Student: The target is a PemK/MazF family toxin from a type II toxin-antitoxin system in Pseudomonadota.

Target sequence: MKRGEVYRYNYLWGHEAERGEESGRKIRRVCLMMEVNGWLYLFPISSRVPRPAEPGTERIYEIIPETERRRVGLGADKTSHLVLDDYNRVRPDELYDFESTTPVGTFSSRFLEKVARRFLEAMRERRPIAGLSRR

Starting minibinder: MSEESEARREYLLRELERLREILSANGDEDDPEQSEIAAVLEFFWQLFMSVSSDEDMEELADLFLSFYRNNLKPLFQ

Backbone model:
Amino acid sequence: MKRGEVYRYNYLWGHEAERGEESGRKIRRVCLMMEVNGWLYLFPISSRVPRPAEPGTERIYEIIPETERRRVGLGADKTSHLVLDDYNRVRPDELYDFESTTPVGTFSSRFLEKVARRFLEAMRERRPIAGLSRR
Amino acid sequence: MSEESEARREYLLRELERLREILSANGDEDDPEQSEIAAVLEFFWQLFMSVSSDEDMEELADLFLSFYRNNLKPLFQ
């Protein structure tokens, strides 16, 4: 598994977990952004961005350009967002929520650099980020 | 890139490794803030590894120093 690879994964949003849900409602595409301290960090791709947990704040995301959508099998006629303020992390030996460990595609290095800079700008401001550890 | 920028990149990569090791040794893996800091350090590592121009190196270094002063320095006193 490498940075920028996109997988089909049972993603659990932070707001769903806060309500006591223990599994995601559907399989969705996620991007593997990094491996840190033995954790794989998975960021969700969504056509609609969920409402922010704090009123008056905005979600942090990048709009996925058409050329990048084609790389990962997303439809050309629908806006897609890589969400950066919500993630799931997994151990590499506990991939139970993956539909398959074969990636559906990979984002380009240029797009990944843009995404990384967007995330770092948000973290500089200490924006709230919902992270979950999954098995 | 110039020799100065290359030396600065190598220095900052070493500092990032040091910070990662400190966080790993003293961090609570279940603490969401610790996980977010680890993710930030990894993103900086990847960007410093890929930077190829003096101007981009300077911008990236400024971003890291701003992040460090505001978010990391109090944690690693």
């Amino acid at each position: 598994m490498k940075r920028g690879e996109v997988y089909r994964y049972n993603y659990l949003w932070g707001h769903e977990a806060e309500r006591g849900e223990e599994s995601g409602r559907k399989i969705r595409r996620v991007c593997l952004m990094m491996e840190v301290n033995g954790w794989l960090y998975l960021f969700p791709i969504s056509s609609r961005v969920p409402r922010p947990a704090e009123p008056g704040t905005e979600r942090i995301y990048e709009i996925i350009p058409e050329t990048e959508r084609r790389r990962v099998g997303l439809g050309a006629d629908k806006t897609s967002h890589l969400v950066l303020d919500d993630y799931n992390r997994v151990r590499p030996d506990e991939l139970y929520d993956f539909e398959s460990t074969t990636p559906v595609g990979t984002f380009s290095s240029r797009f990944l650099e843009k995404v990384a800079r967007r995330f770092l700008e948000a973290m500089r401001e200490r924006r709230p980020i919902a992270g979950l550890s999954r098995r | 890139m110039s020799e100065e920028s290359e030396a600065r990149r190598e220095y900052l990569l070493r500092e990032l490794e040091r910070l990662r090791e400190i966080l790993s040794a003293n961090g609570d893996e279940d603490d969401p803030e610790q996980s977010e800091i680890a993710a930030v350090l990894e993103f900086f590592w990847q960007l410093f590894m890929s930077v190829s121009s003096d101007e981009d190196m300077e911008e990236l270094a400024d971003l890291f120093l701003s992040f460090y002063r505001n978010n990391l320095k109090p944690l690693f006193q």

How does the binder sit?

Tutor: Every structure here is a prediction, and every outcome is inferred from those models, not measured. Binder helix 2 lays A39, V40, F43, F44 and L47 across a largely hydrophobic surface that includes target M34, A116, F119, L120 and M123. Helix 3 adds L63, F67 and N71 around target R124. Among the polar contacts, binder S35 hydrogen-bonds to target Y41, Y87 and R89, binder Q46 bonds to target R3, and binder E29 forms a salt bridge with target R91.

Student: What does the binder edit F43I do?

Tutor: Predicted affinity holds about level. The phenylalanine in helix 2 touches target M33, M34, A116, F119 and L120. Isoleucine, smaller but still hydrophobic, reaches all except M33. The starting design remains the running best.

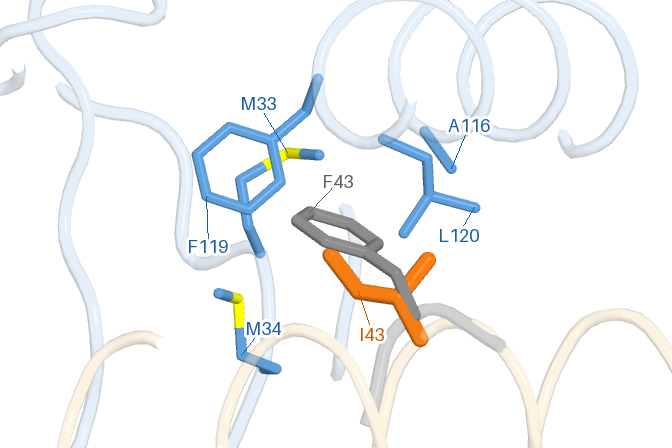
F43I beside target M33, M34, A116, F119 and L120, with the old side chain gray, the new one orange and target residues blue. In every panel, a dashed line is a polar contact in that particular model; a bond that most other predictions lack is treated as absent in the text.

Student: And going smaller, with F43A?

Tutor: Again there is little predicted change, and the edit is not kept. Alanine retains only the contact with target L120, which suggests that the ring contributes less than its extensive packing implies.

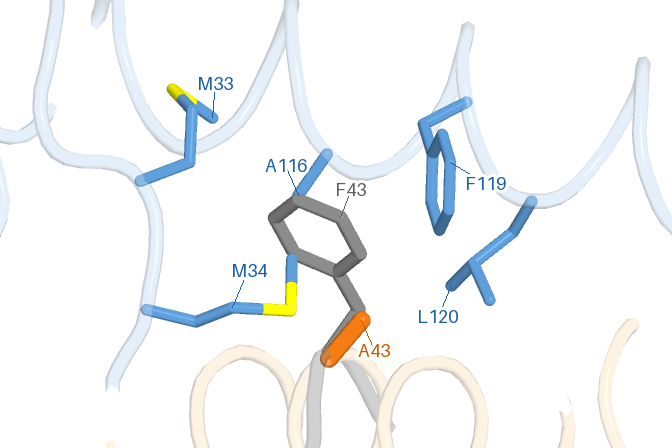
F43A with target M33, M34, A116, F119 and L120.

Student: What about N71V in helix 3?

Tutor: The modelled interface is about as good as before. Valine still rests against target R126 but cannot make asparagine's hydrogen bond to the backbone of target R124. That bond appears dispensable, though without a gain N71 stays.

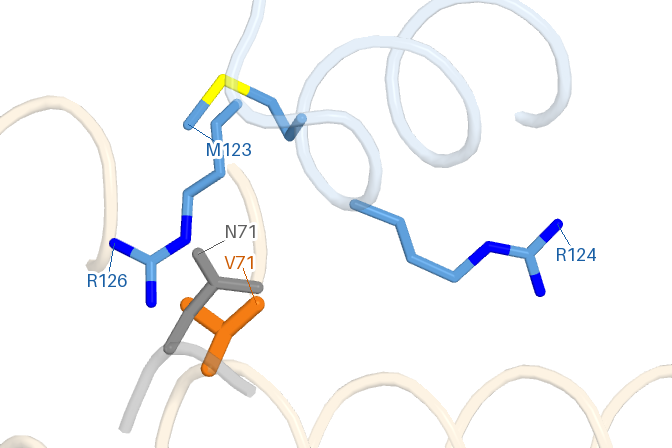
N71V near target M123, R124 and R126.

Student: How does E42S fare?

Tutor: It is predicted to be roughly neutral, so the running best stands. Glutamate in helix 2 lies against target M34 and V36, while the shorter serine reaches only M34. The negative charge seems unnecessary here.

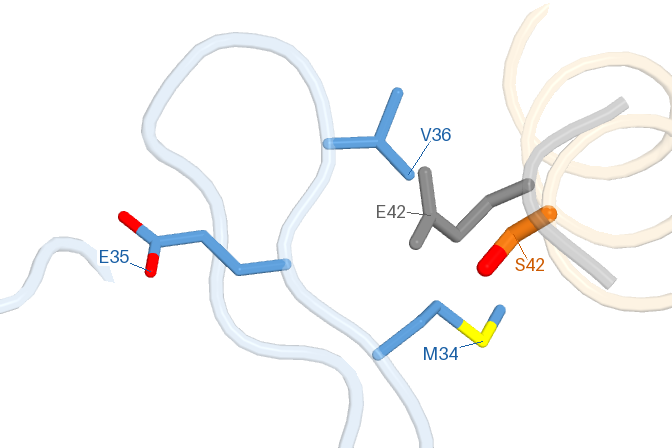
E42S alongside target M34, E35 and V36.

Student: What happens with L47H?

Tutor: Predicted affinity falls sharply, and the edit is dropped. Leucine in helix 2 meets target E113 and A116, but with histidine the binder cannot be placed reliably. A polar ring may fit poorly where an aliphatic side chain sits against the target helix.

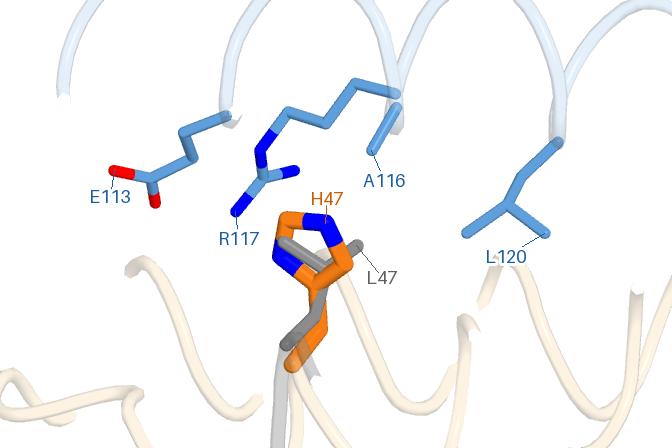
L47H with target E113, A116, R117 and L120.

Student: And F43W?

Tutor: That is a large predicted loss, so F43 stays. Its packing around target M34 and F119 gives way to an uncertain binding arrangement. Since isoleucine and alanine are tolerated, the likely problem is that tryptophan needs more room than the site offers.

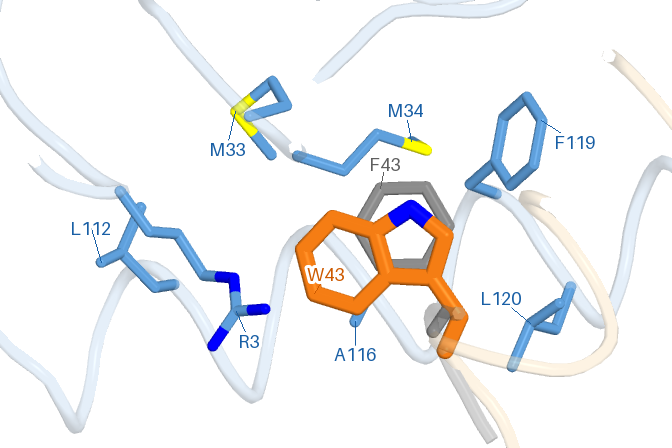
F43W amid target M33, M34, A116, F119 and L120.

Student: What does introducing a charge with L63E do?

Tutor: It is predicted to destabilize the complex and is set aside. Leucine in helix 3 leans on target L120 and R124, whereas glutamate forms a salt bridge with target R117. The charge pair apparently does not repay the lost packing.

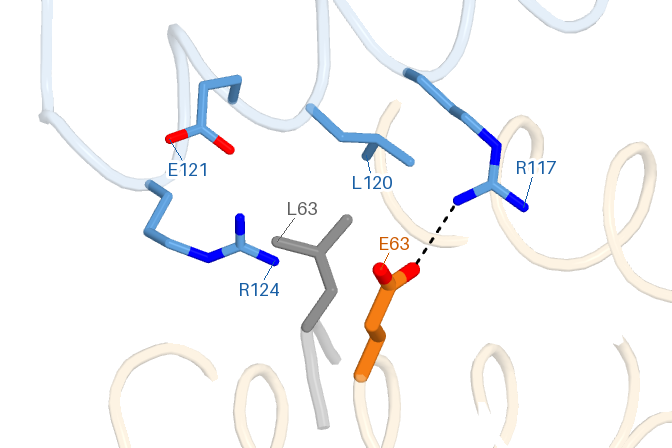
L63E near target R117, L120, E121 and R124.

Student: How does the F44V trial turn out?

Tutor: The modelled interface deteriorates, so F44 is retained. This helix 2 ring touches target L120, and with valine no dependable placement emerges. Valine may be too short to fill the space, and it is also less suited to a helix.

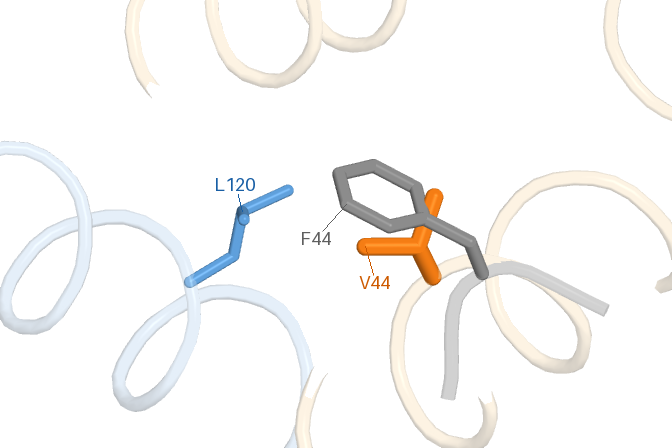
F44V beside target L120.

Student: What about L63V?

Tutor: Predicted affinity falls steeply, and leucine stays. With valine replacing the side chain that meets target L120 and R124, the binder's position becomes uncertain. Together with L63E, this suggests that leucine's reach and shape matter, and hydrophobicity alone is insufficient.

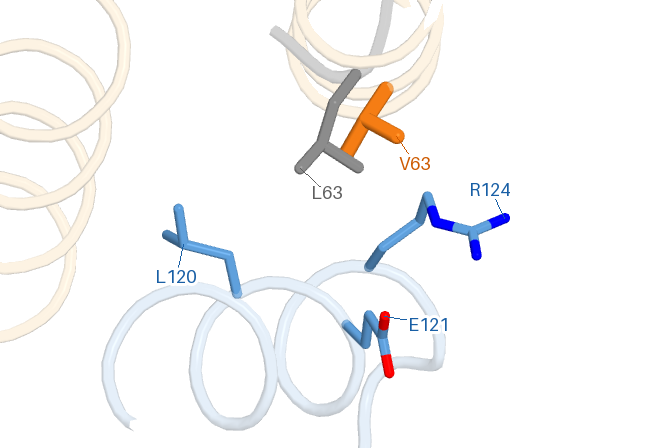
L63V with target L120, E121 and R124.

Student: And S24G in helix 1?

Tutor: The prediction hardly moves, leaving the starting design as the running best. Serine and glycine both just graze target N37, so there is probably little at stake.

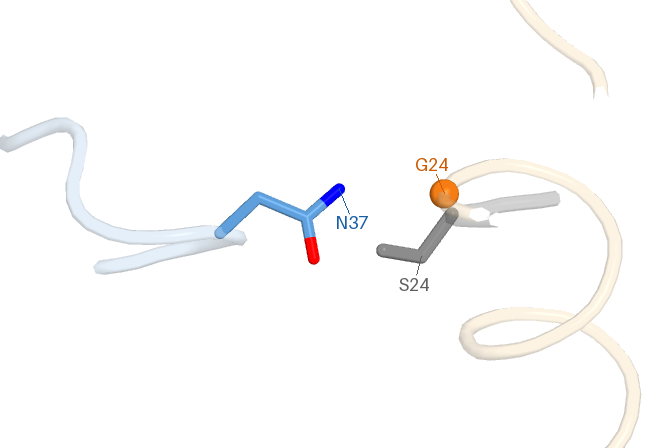
S24G near target N37.

Student: What comes of E36Y?

Tutor: A predicted loss, and it is not carried forward. Glutamate in helix 2 rests on target I129, while the tyrosine variant has no well-defined docking. A rigid aromatic ring may suit this target loop poorly, but there are no reliable new contacts to confirm that.

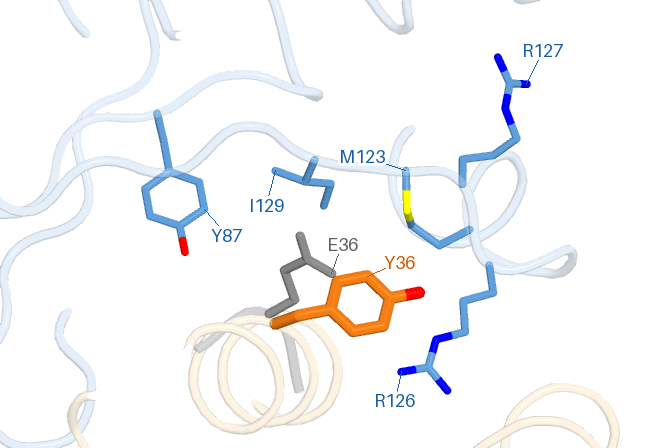
E36Y with target Y87, M123, R126, R127 and I129.

Student: What does F67Y do?

Tutor: It is predicted to stabilize the complex greatly, and it becomes the running best. Phenylalanine in helix 3 contacts target M123 and R124, and tyrosine keeps only M123. Elsewhere, binder A39 now meets target Y41, and binder N70 hydrogen-bonds to the backbone of target R124. The added hydroxyl shows no bond to the target, so the benefit may come from a shift in how the binder sits.

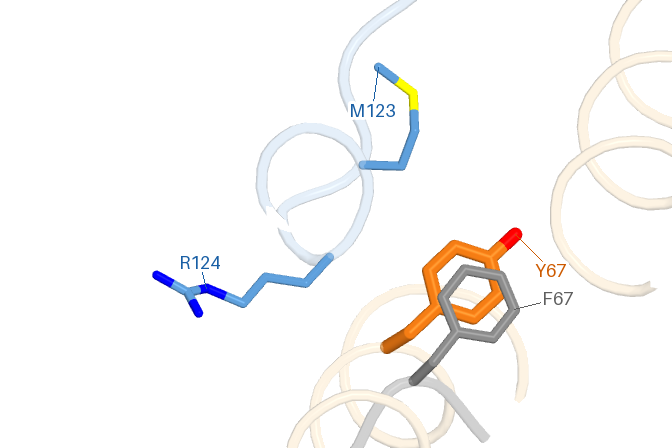
F67Y beside target M123 and R124.

Student: With Y67 in place, how does E59A fare?

Tutor: The modelled interface deteriorates markedly, so E59 stays. This helix 3 glutamate only brushes target R117, and alanine makes no consistent contact. The new A39 and N70 interactions vanish, as does the packing of binder V40 against target F119. Charge attraction to the arginine might help position the binder, but so faint a contact does not explain the size of the loss.

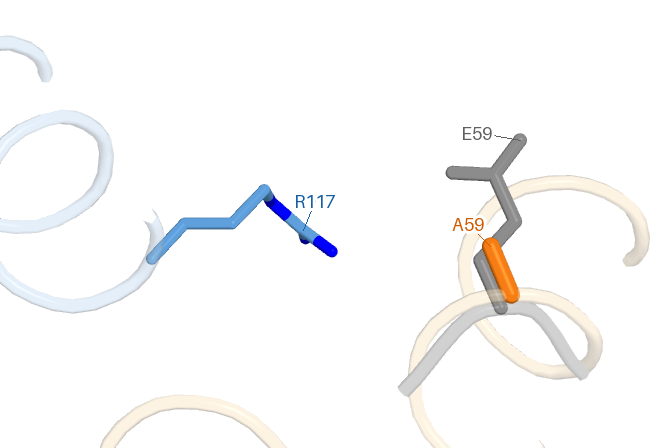
E59A near target R117.

Student: And S35E?

Tutor: Predicted affinity falls a long way, and the edit is rejected. Serine in helix 2 hydrogen-bonds to target Y41, Y87 and R89. Glutamate keeps the Y87 bond and forms a salt bridge with R89, but target Y41 loses both that hydrogen bond and its contact with binder A39. The site seems to prefer a compact hydroxyl to a longer, charged group.

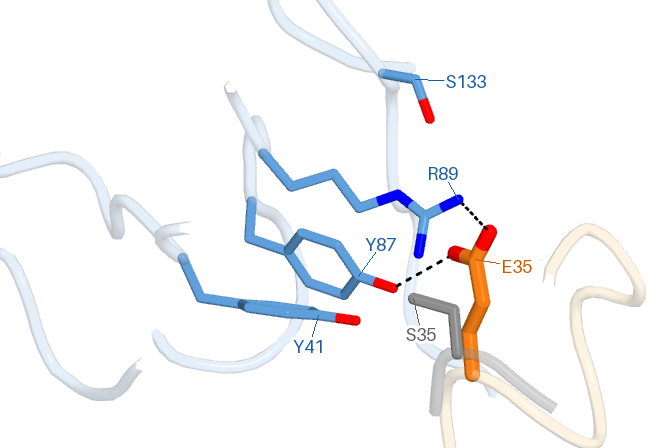
S35E among target Y41, Y87, R89 and S133.

Student: What happens with E36R?

Tutor: Predicted affinity rises, and the edit joins F67Y in the running best. Arginine preserves the contact with target I129 and adds a hydrogen bond to the backbone of target R127. Binder Q46 also gains a bond to the backbone of target M33. There are costs: the positive charge lies close to target R126, binder N71 stops touching that residue, and binder S35 loses its bond to target R89. A long, flexible donor plausibly reaches the backbone in a way that glutamate and tyrosine cannot.

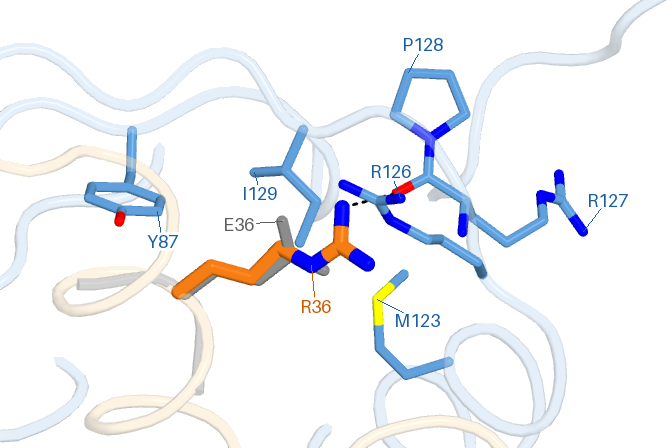
E36R with target M123, R126, R127, P128 and I129.

Student: What about E42K?

Tutor: The modelled interface improves, making this the running best. Lysine lies against target M34 and V36 just as glutamate does. Meanwhile binder R20, in helix 1, settles against target V36 and N37 and hydrogen-bonds to N37, although binder N70 and N71 lose their bonds to the backbone of target R124. Serine is neutral here in the starting design, so removing the acid may not be enough. Perhaps the positive charge nudges R20 toward the target.

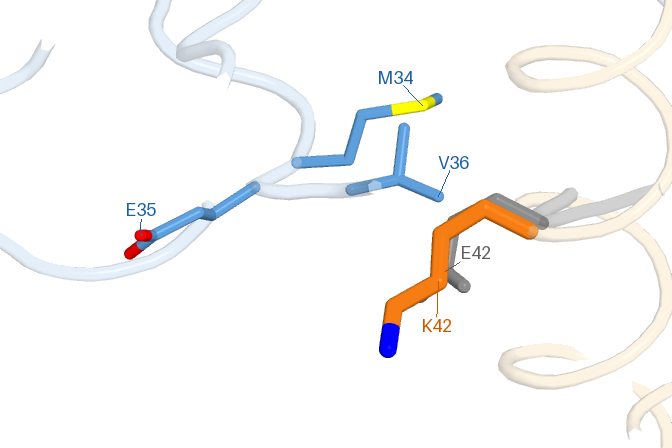
E42K alongside target M34, E35 and V36.

Student: Which design is best overall?

Tutor: F67Y+E36R+E42K, a large predicted gain over the start, with a confidently modelled interface.

Final sequence: MSEESEARREYLLRELERLREILSANGDEDDPEQSRIAAVLKFFWQLFMSVSSDEDMEELADLFLSYYRNNLKPLFQ

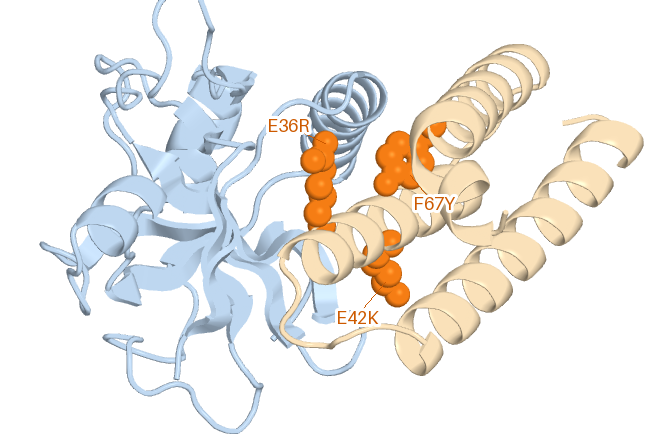
The whole final complex, with the target pale blue, the binder pale orange and the side chains changed by F67Y+E36R+E42K as orange spheres.

Student: So what does this target want from a binder?

Tutor: The predictions favor a hydrophobic helical face over target M34, A116, L120 and M123. On the binder, A39 and V40 sit within that face, with an aromatic ring preferred at 44, leucines at 47 and 63, and tyrosine at 67. Position 43 packs broadly but accepts smaller hydrophobic residues.

Around that face, they favor a small hydroxyl at binder 35 for target Y41 and Y87, arginine at 36 for the backbone of target R127, lysine at 42 beside target M34 and V36, and glutamate at 59 near target R117. Binder positions 24 and 71 tolerate the edits tried.

They argue against tryptophan at binder 43, tyrosine at 36, histidine at 47, valine at 44 or 63, and alanine at 59. They also disfavor glutamate at 35 or 63, where a new salt bridge comes at the expense of existing hydrogen bonding or packing.